The target is a CENP-V/GFA domain-containing protein. Its binding site combines nonpolar strand residues, proline-rich loops and a few glutamines and glutamates.

Target sequence: MSTKTTSISGGCACGAIRYEAAAEPIVMLHCHCQDCQKASGGPFSSMVVVPAEAFTFAQGTPRYHASPSEAGGKTNRGFCPDCGTPLVIKPDAAPQIIALRTASLDDQSWFNQQIDVWTSDAHAWDKMDPALPKFEKYPPMG

The starting design is a 64-residue minibinder with two helices: NRERKARQLEILREIAARFNRTNARYVESILKKGEKDAEKKAEKARRAFARIQAALYRRMEKLQ

Backbone model:
């Protein structure tokens, strides 16, 4: 992935929570695991992974729901408690990163999916780009 | 086909490079802070990162 700008921003639908990240994305992916399906309300969650050290909440604080992870520890999914917008994913097993929900970005036009992960959980109605790398379960970030 | 494999390999190489840099900075941060058990925490992080990187490299080898 190649972008000339490394300033990322986003937030929830109601404006209560804002975030910023000063880094290039590490990876842009779709996760098809059952928890990510439920968290998005669709066939997968779309996300941009950035270094945790480059990320900050500029305004507000999300509420987190933690679920068990096969990679160890919990997967912590942050959302706006006022409007429900899913915002971030913080895996205990990979504390050096944080994933930003693509739909919560201010500018989504530069998003360019690179991989699909947890495709073993994907349903037949989940249509994927066959040209991209697929991981059945344990991607580097999940 | 060969074009698809080449594109996938290029994607994975880019991801691996960025993940390596992030991992190195994270470990360096642990050691620089110098908190109690910093060396143990850094080694634990290195092992966890090695597992993730191995998965990427195995896929890249399969494509070559």
């Amino acid at each position: 992935m190649s972008t000339k700008t490394t300033s990322i921003s986003g937030g929830c639908a109601c404006g209560a929570i804002r975030y910023e990240a000063a880094a290039e994305p590490i990876v842009m992916l779709h996760c098809h695991c059952q928890d990510c399906q439920k968290a998005s309300g669709g066939p997968f969650s779309s996300m941009v992974v950035v270094p945790a050290e480059a990320f900050t909440f500029a305004q507000g604080t999300p509420r987190y729901h933690a679920s068990p992870s096969e990679a160890g520890g919990k997967t912590n999914r942050g959302f706006c408690p006022d409007c429900g917008t899913p915002l971030v994913i913080k895996p205990d097993a990979a504390p050096q990163i944080i994933a930003l929900r693509t739909a919560s970005l201010d500018d989504q036009s530069w998003f360019n999916q690179q991989i699909d992960v947890w495709t073993s959980d994907a349903h037949a109605w989940d249509k994927m780009d066959p040209a991209l790398p697929k991981f059945e379960k344990y991607p580097p970030m999940g | 086909n060969r074009e698809r494999k080449a594109r996938q390999l290029e994607i994975l190489r880019e991801i691996a490079a960025r993940f390596n840099r992030t991992n190195a900075r994270y470990v360096e941060s642990i050691l620089k802070k110098g908190e109690k058990d910093a060396e143990k925490k850094a080694e634990k992080a290195r092992r966890a990162f090695a597992r993730i990187q191995a998965a990427l490299y195995r896929r890249m080898e399969k494509l070559q």

Binder helix 1 runs from the target's P130–F135 loop across V27 and I26 to Q96 and E53, while helix 2 meets target Q96, F135 and P140. Every structure and binding outcome here comes from computational prediction, not measurement. Each candidate mutates the current lead, initially the starting design.

I15L+Y26R changes two helix 1 residues: I15 rests on target V27 and Q114, and Y26 on target P95 and Q96. The predicted consequence is greatly weakened binding. The model cannot place this binder reliably, so there are no contacts to explain the loss.

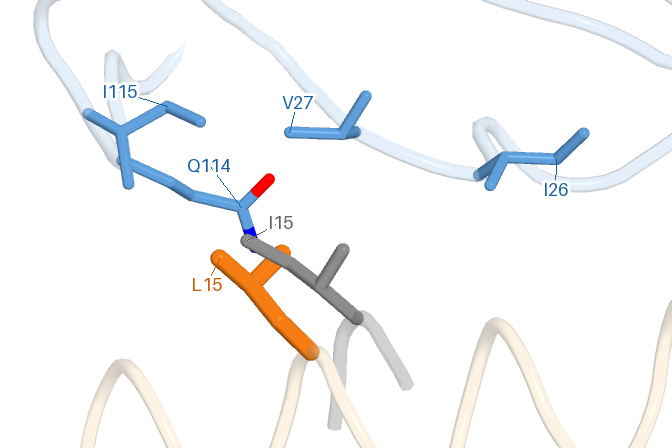
I15L near target I26, V27, Q114 and I115, with the old side chain gray, the new one orange and target residues blue. Dashes in these pictures mark polar contacts in a single prediction; some don't hold up in repeat predictions, and the text doesn't count them.

Q8R+R51I replaces a glutamine that hydrogen-bonds to the target's A131 backbone and touches L132 and P133, plus a helix 2 arginine without a stable partner. In simulations, this candidate is predicted to bind less favorably than the current lead. Binder R8 bonds to the backbone of target P130 and A131 but leaves L132, so fit may matter more than added hydrogen bonding.

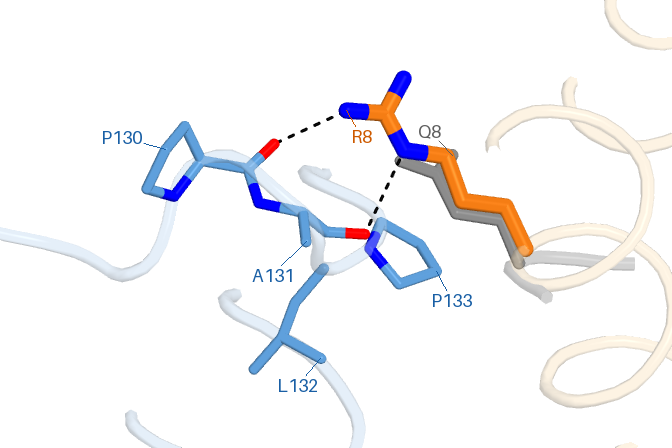
Q8R beside target P130, A131, L132 and P133.

R4L+R18Y removes two helix 1 arginines. R4 touches target P130 and A131, while R18 forms a salt bridge with target E24, bonds to the P25 backbone and touches I26. According to the structural model, the pair decreases predicted binding. L4 retains target A131, and Y18 reaches target P51 and bonds to the E24 backbone. Losing the salt bridge is a plausible cost.

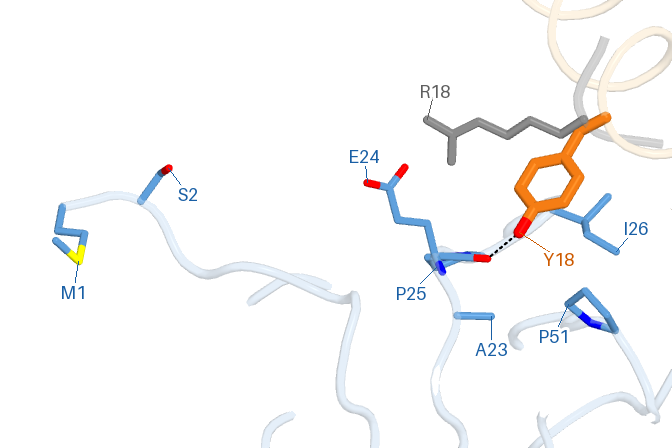
R18Y among target E24, P25, I26 and P51.

R18K+F19L alters that same salt-bridging arginine and its neighbor, which lies against target I26 and M141. The computed result is roughly preserved binding, and the lead stays. K18 keeps the arginine's interactions and L19 still touches target I26, suggesting that either positive side chain serves at position 18.

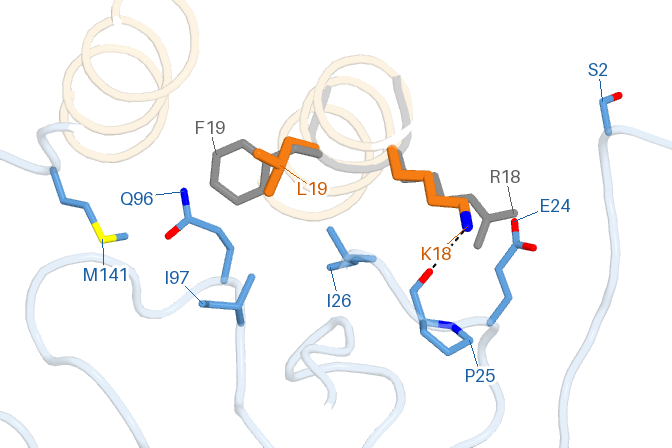
R18K+F19L with target E24, P25, I26 and M141.

N20D+I52F changes a helix 1 asparagine with no lasting contact and a helix 2 isoleucine resting on target P140. In simulations of the complex, predicted binding is more favorable, and this candidate becomes the current lead. F52 spans target P139, P140 and M141, binder F19 gains target V27, and D20 stays unengaged. The broader aromatic surface may help, though neither mutation is tested alone.

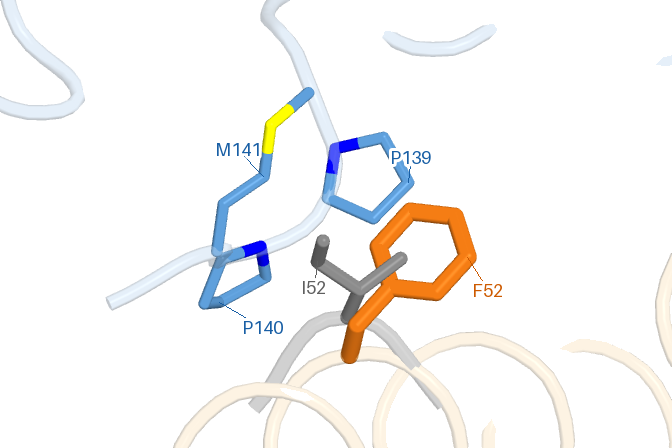
I52F beside target P139, P140 and M141.

N23E+L56E puts glutamates in place of N23, which hydrogen-bonds to target Q96, and L56, now against target F135. According to the model, binding is expected to decrease sharply. E23 loses the hydrogen bond and E56 only grazes target F135 and Y138, an aromatic patch that probably compensates poorly for taking a charge out of water.

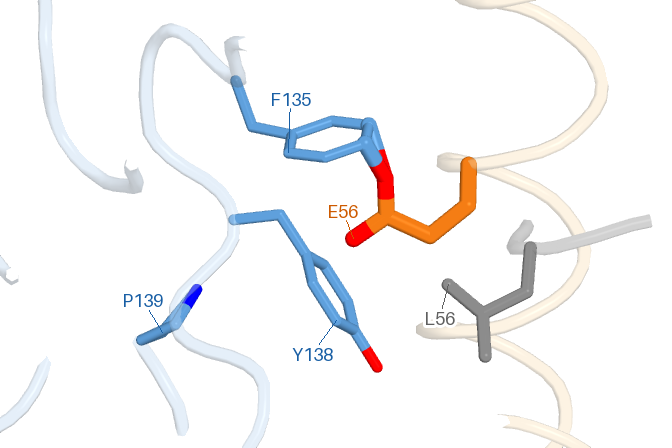
L56E near target F135, Y138 and P139.

E14F+Y26N changes a glutamate that brushes target Q114 and the tyrosine covering target P95 and Q96. The expected consequence is much weaker binding. The binder docks differently, with F14 on target M141 and N26 just reaching target K134. Removing the tyrosine may release an anchor, or the new phenylalanine may favor another placement.

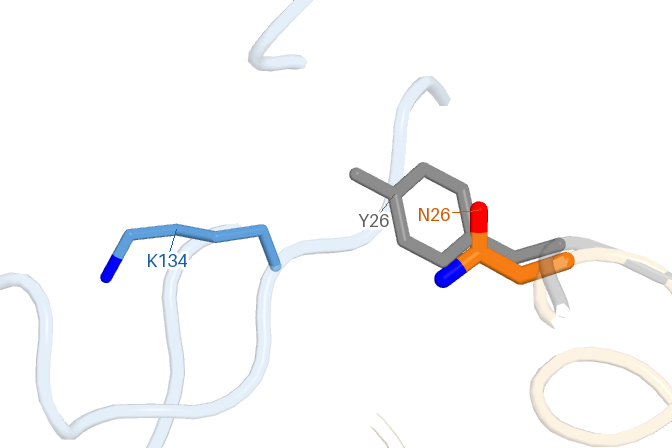
Y26N near target K134, with the old binder laid onto the new pose.

R25E+R59E reverses two charges: R25 pairs with target E53, while R59 bonds to the target's K134 backbone and lies on F135. In simulations, this candidate is predicted to bind far less favorably than the current lead. Both polar interactions disappear, although E59 keeps target F135 and binder S29 bonds to target E53. Repulsion between that glutamate and binder E25 may contribute.

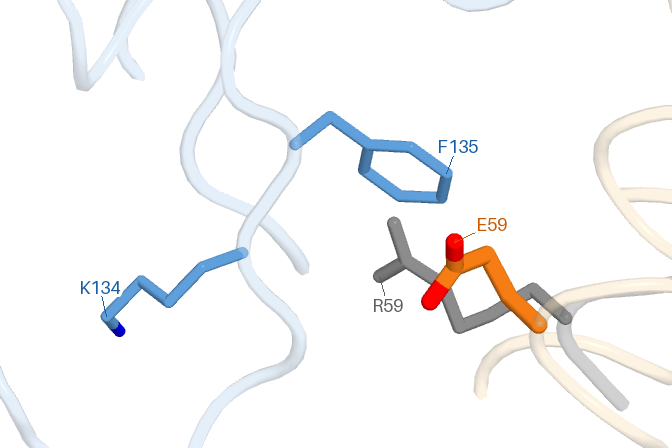
R59E beside target K134 and F135.

R25F+L56R replaces the arginine paired with target E53 and the leucine on target F135. The structural model predicts decreased binding. F25 touches target E53 without balancing its charge, and R56 turns toward target P140 and the G142 backbone. These contacts apparently do not repay the lost salt bridge and leucine packing.

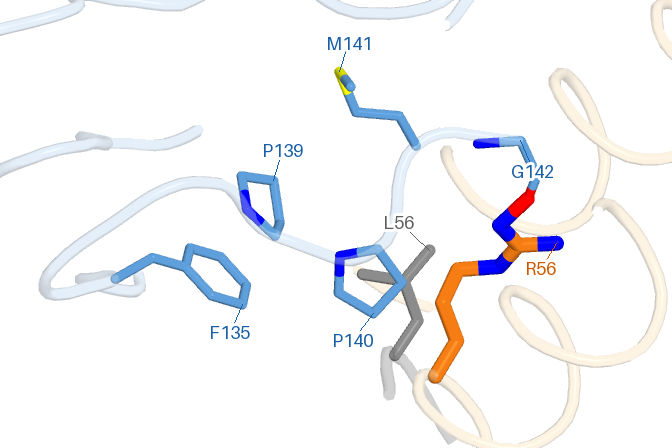
L56R with target F135, P140 and G142.

R25A+R51N shortens the partner of target E53 and an arginine that skims target P140 and G142. The predicted effect is weakened binding. A25 hardly reaches target E53 and N51 remains marginal, so the missing salt bridge is the likelier cause.

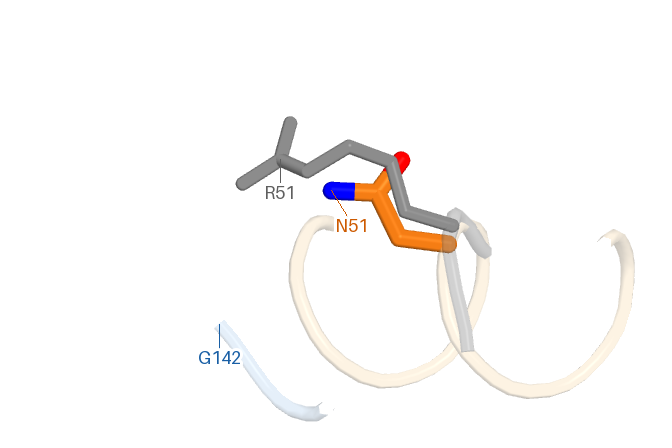
R51N near target G142.

I11R+S29R adds arginines to helix 1, where I11 sits against target Q114 and P133 and S29 has no regular partner. Modelled binding is much less favorable than the current lead's. R29 gains a salt bridge to target E53, but R11 loses target P133 and binder Q8 loses target L132. Position 11 seems to suit a compact nonpolar residue.

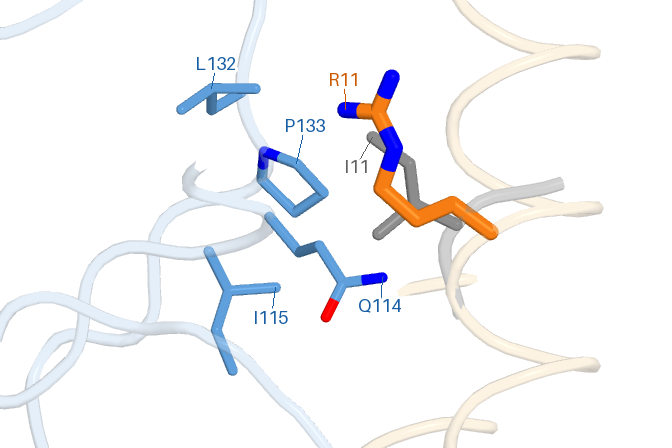
I11R among target Q114, I115, L132 and P133.

R4M+F52M substitutes methionine for R4, now touching target A131, and F52, which covers target P139 through M141. According to the model, predicted binding is essentially unaffected, so the lead stays. M4 keeps target A131 and M52 touches only target P140, suggesting that the ring's wider coverage is dispensable.

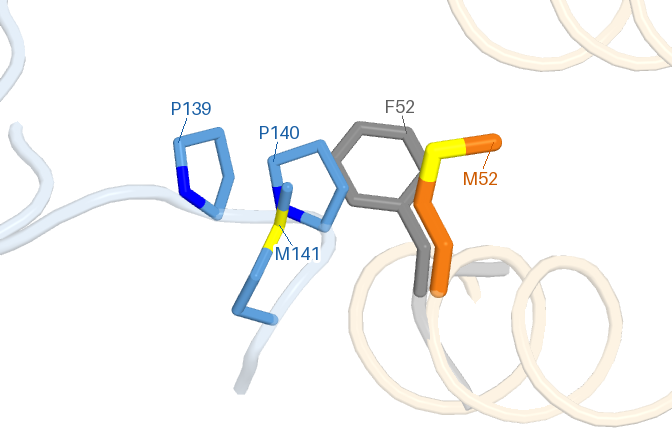
F52M beside target P139, P140 and M141.

R4K+Q8M changes both residues on target A131, including the glutamine bonded to its backbone. The computed consequence is a large loss of binding. K4 disengages, while M8 keeps the packing on target A131 through P133 but cannot supply the hydrogen bond. Together, these losses probably loosen the start of helix 1.

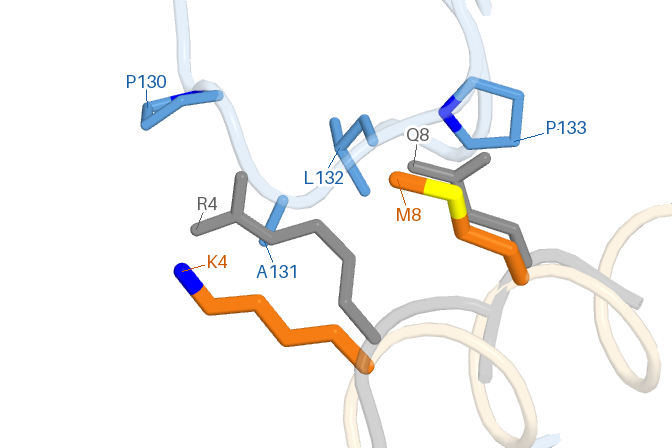
R4K+Q8M along target P130, A131, L132 and P133.

I11Y+F49Q replaces the isoleucine on target Q114 and P133 and a helix 2 phenylalanine on target Q96. From simulations, the candidate is expected to bind far less favorably. Y11 trades target P133 for L132, and Q49 makes no lasting contact. As with arginine, a larger residue at position 11 appears to fit poorly against the proline.

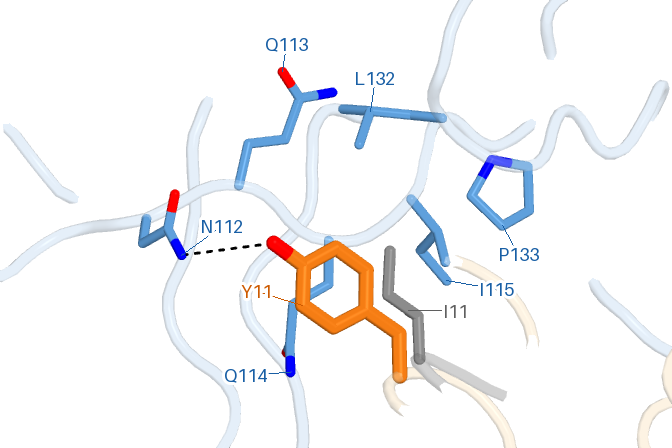
I11Y among target Q114, I115, L132 and P133.

E10R+F49N changes a helix 1 glutamate with no stable contact and the same phenylalanine on target Q96. According to the structural model, the pair increases predicted binding, and it joins the current lead. R10 has no partner and N49 only brushes target Q96. Elsewhere, binder F19 shifts from target V27 to Q96 and I97, binder Y26 gains target E53, R25 loses its salt bridge, and F52 loses target P140. The benefit may be indirect, since the mutated residues' contacts do not explain it.

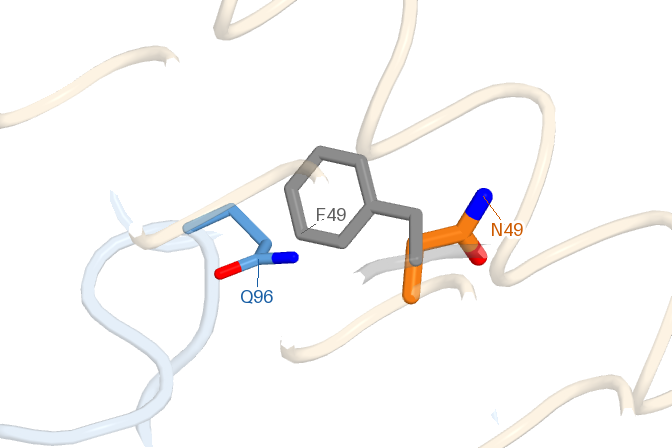
F49N beside target Q96.

S29Q+F52Y alters a serine now hydrogen-bonded to target E53 and the ring on target P139. The predicted result is about the same binding, and neither mutation is kept. Y52 adds target A94, Y138 and P140 and binder R25 regains its salt bridge, but Q29 loses the hydrogen bond and binder L56 leaves target F135. Gains and losses may cancel.

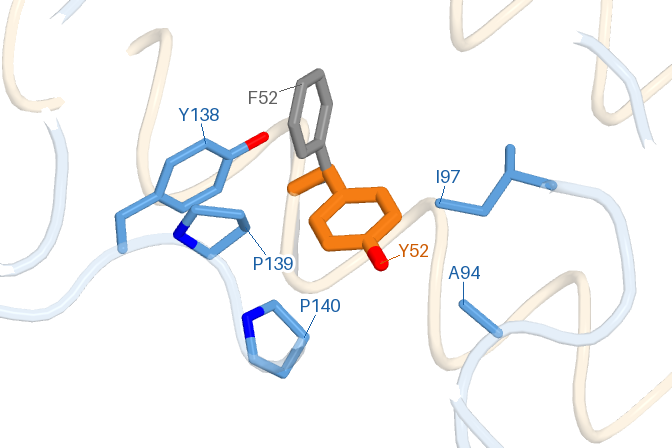
F52Y among target A94, Y138, P139 and P140.

N23S+R46Y changes the asparagine bonded to target Q96 and a helix 2 arginine without a steady partner. In simulations, this candidate is predicted to bind more favorably, and it becomes the current lead. S23 keeps the hydrogen bond with a shorter side chain and Y46 remains unengaged, so the contacts leave the gain unexplained.

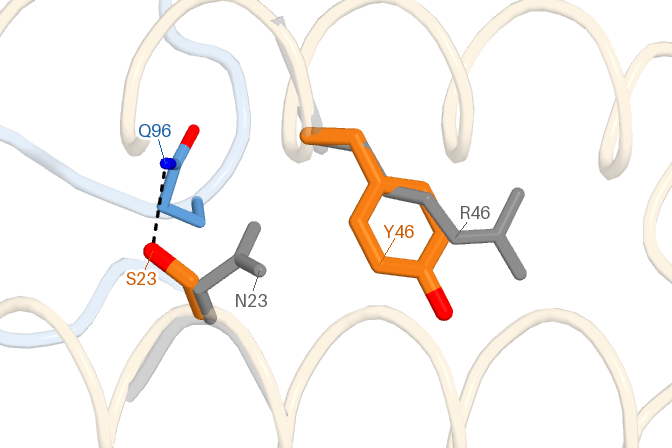
N23S+R46Y with target Q96.

Q8R+Y26M replaces the glutamine on target A131 through P133 and the tyrosine on target E53, P95 and Q96. The model predicts decreased binding. R8 bonds to the backbone of target P130 and L132 instead of A131. M26 keeps target Q96 but moves onto I26 and P51, while binder F19 loses target Q96 and I97. Either rearrangement could be responsible.

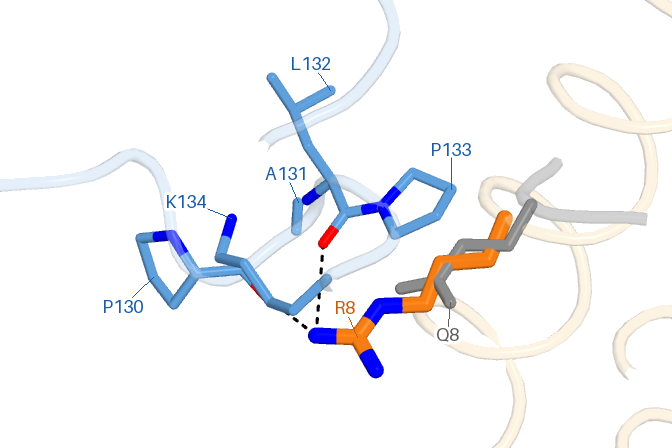
Q8R along target P130, A131, L132, P133 and K134.

The best design carries E10R+N20D+N23S+R46Y+F49N+I52F and is predicted to bind far better than the start: NRERKARQLRILREIAARFDRTSARYVESILKKGEKDAEKKAEKAYRANARFQAALYRRMEKLQ

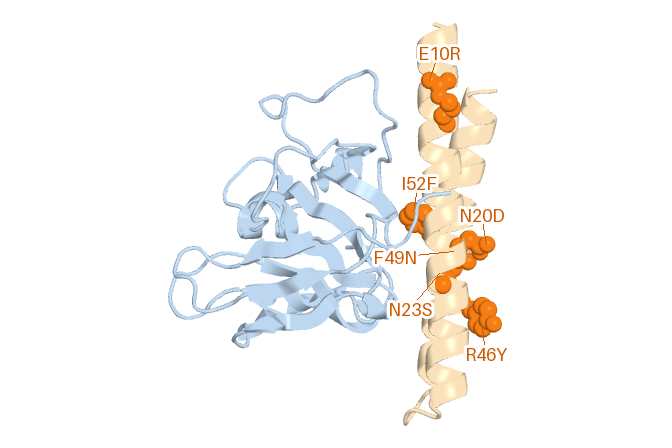
The final complex, with the target pale blue, the binder pale orange and side chains that differ from the start as orange spheres.

The predictions favor an interface carried mainly by helix 1. Binder Q8 bonds to the target's A131 backbone, and aliphatic I11, L12 and I15 cover target P133, F135, Q114 and V27. Position 18 suits arginine or lysine opposite target E24, and position 19 a nonpolar residue on target I26. Around target Q96, the models favor a small, neutral hydrogen-bonding residue at 23 and tyrosine at 26. On helix 2, L56 and R59 lie against target F135, while position 52 tolerates phenylalanine, methionine or tyrosine, although F52 has no steady contact in the final complex.

Because mutations come in pairs, individual preferences remain inferences. With that limit, the predictions argue against replacing binder Q8 or Y26, enlarging position 11, charging position 56, or placing an acidic residue opposite target E53.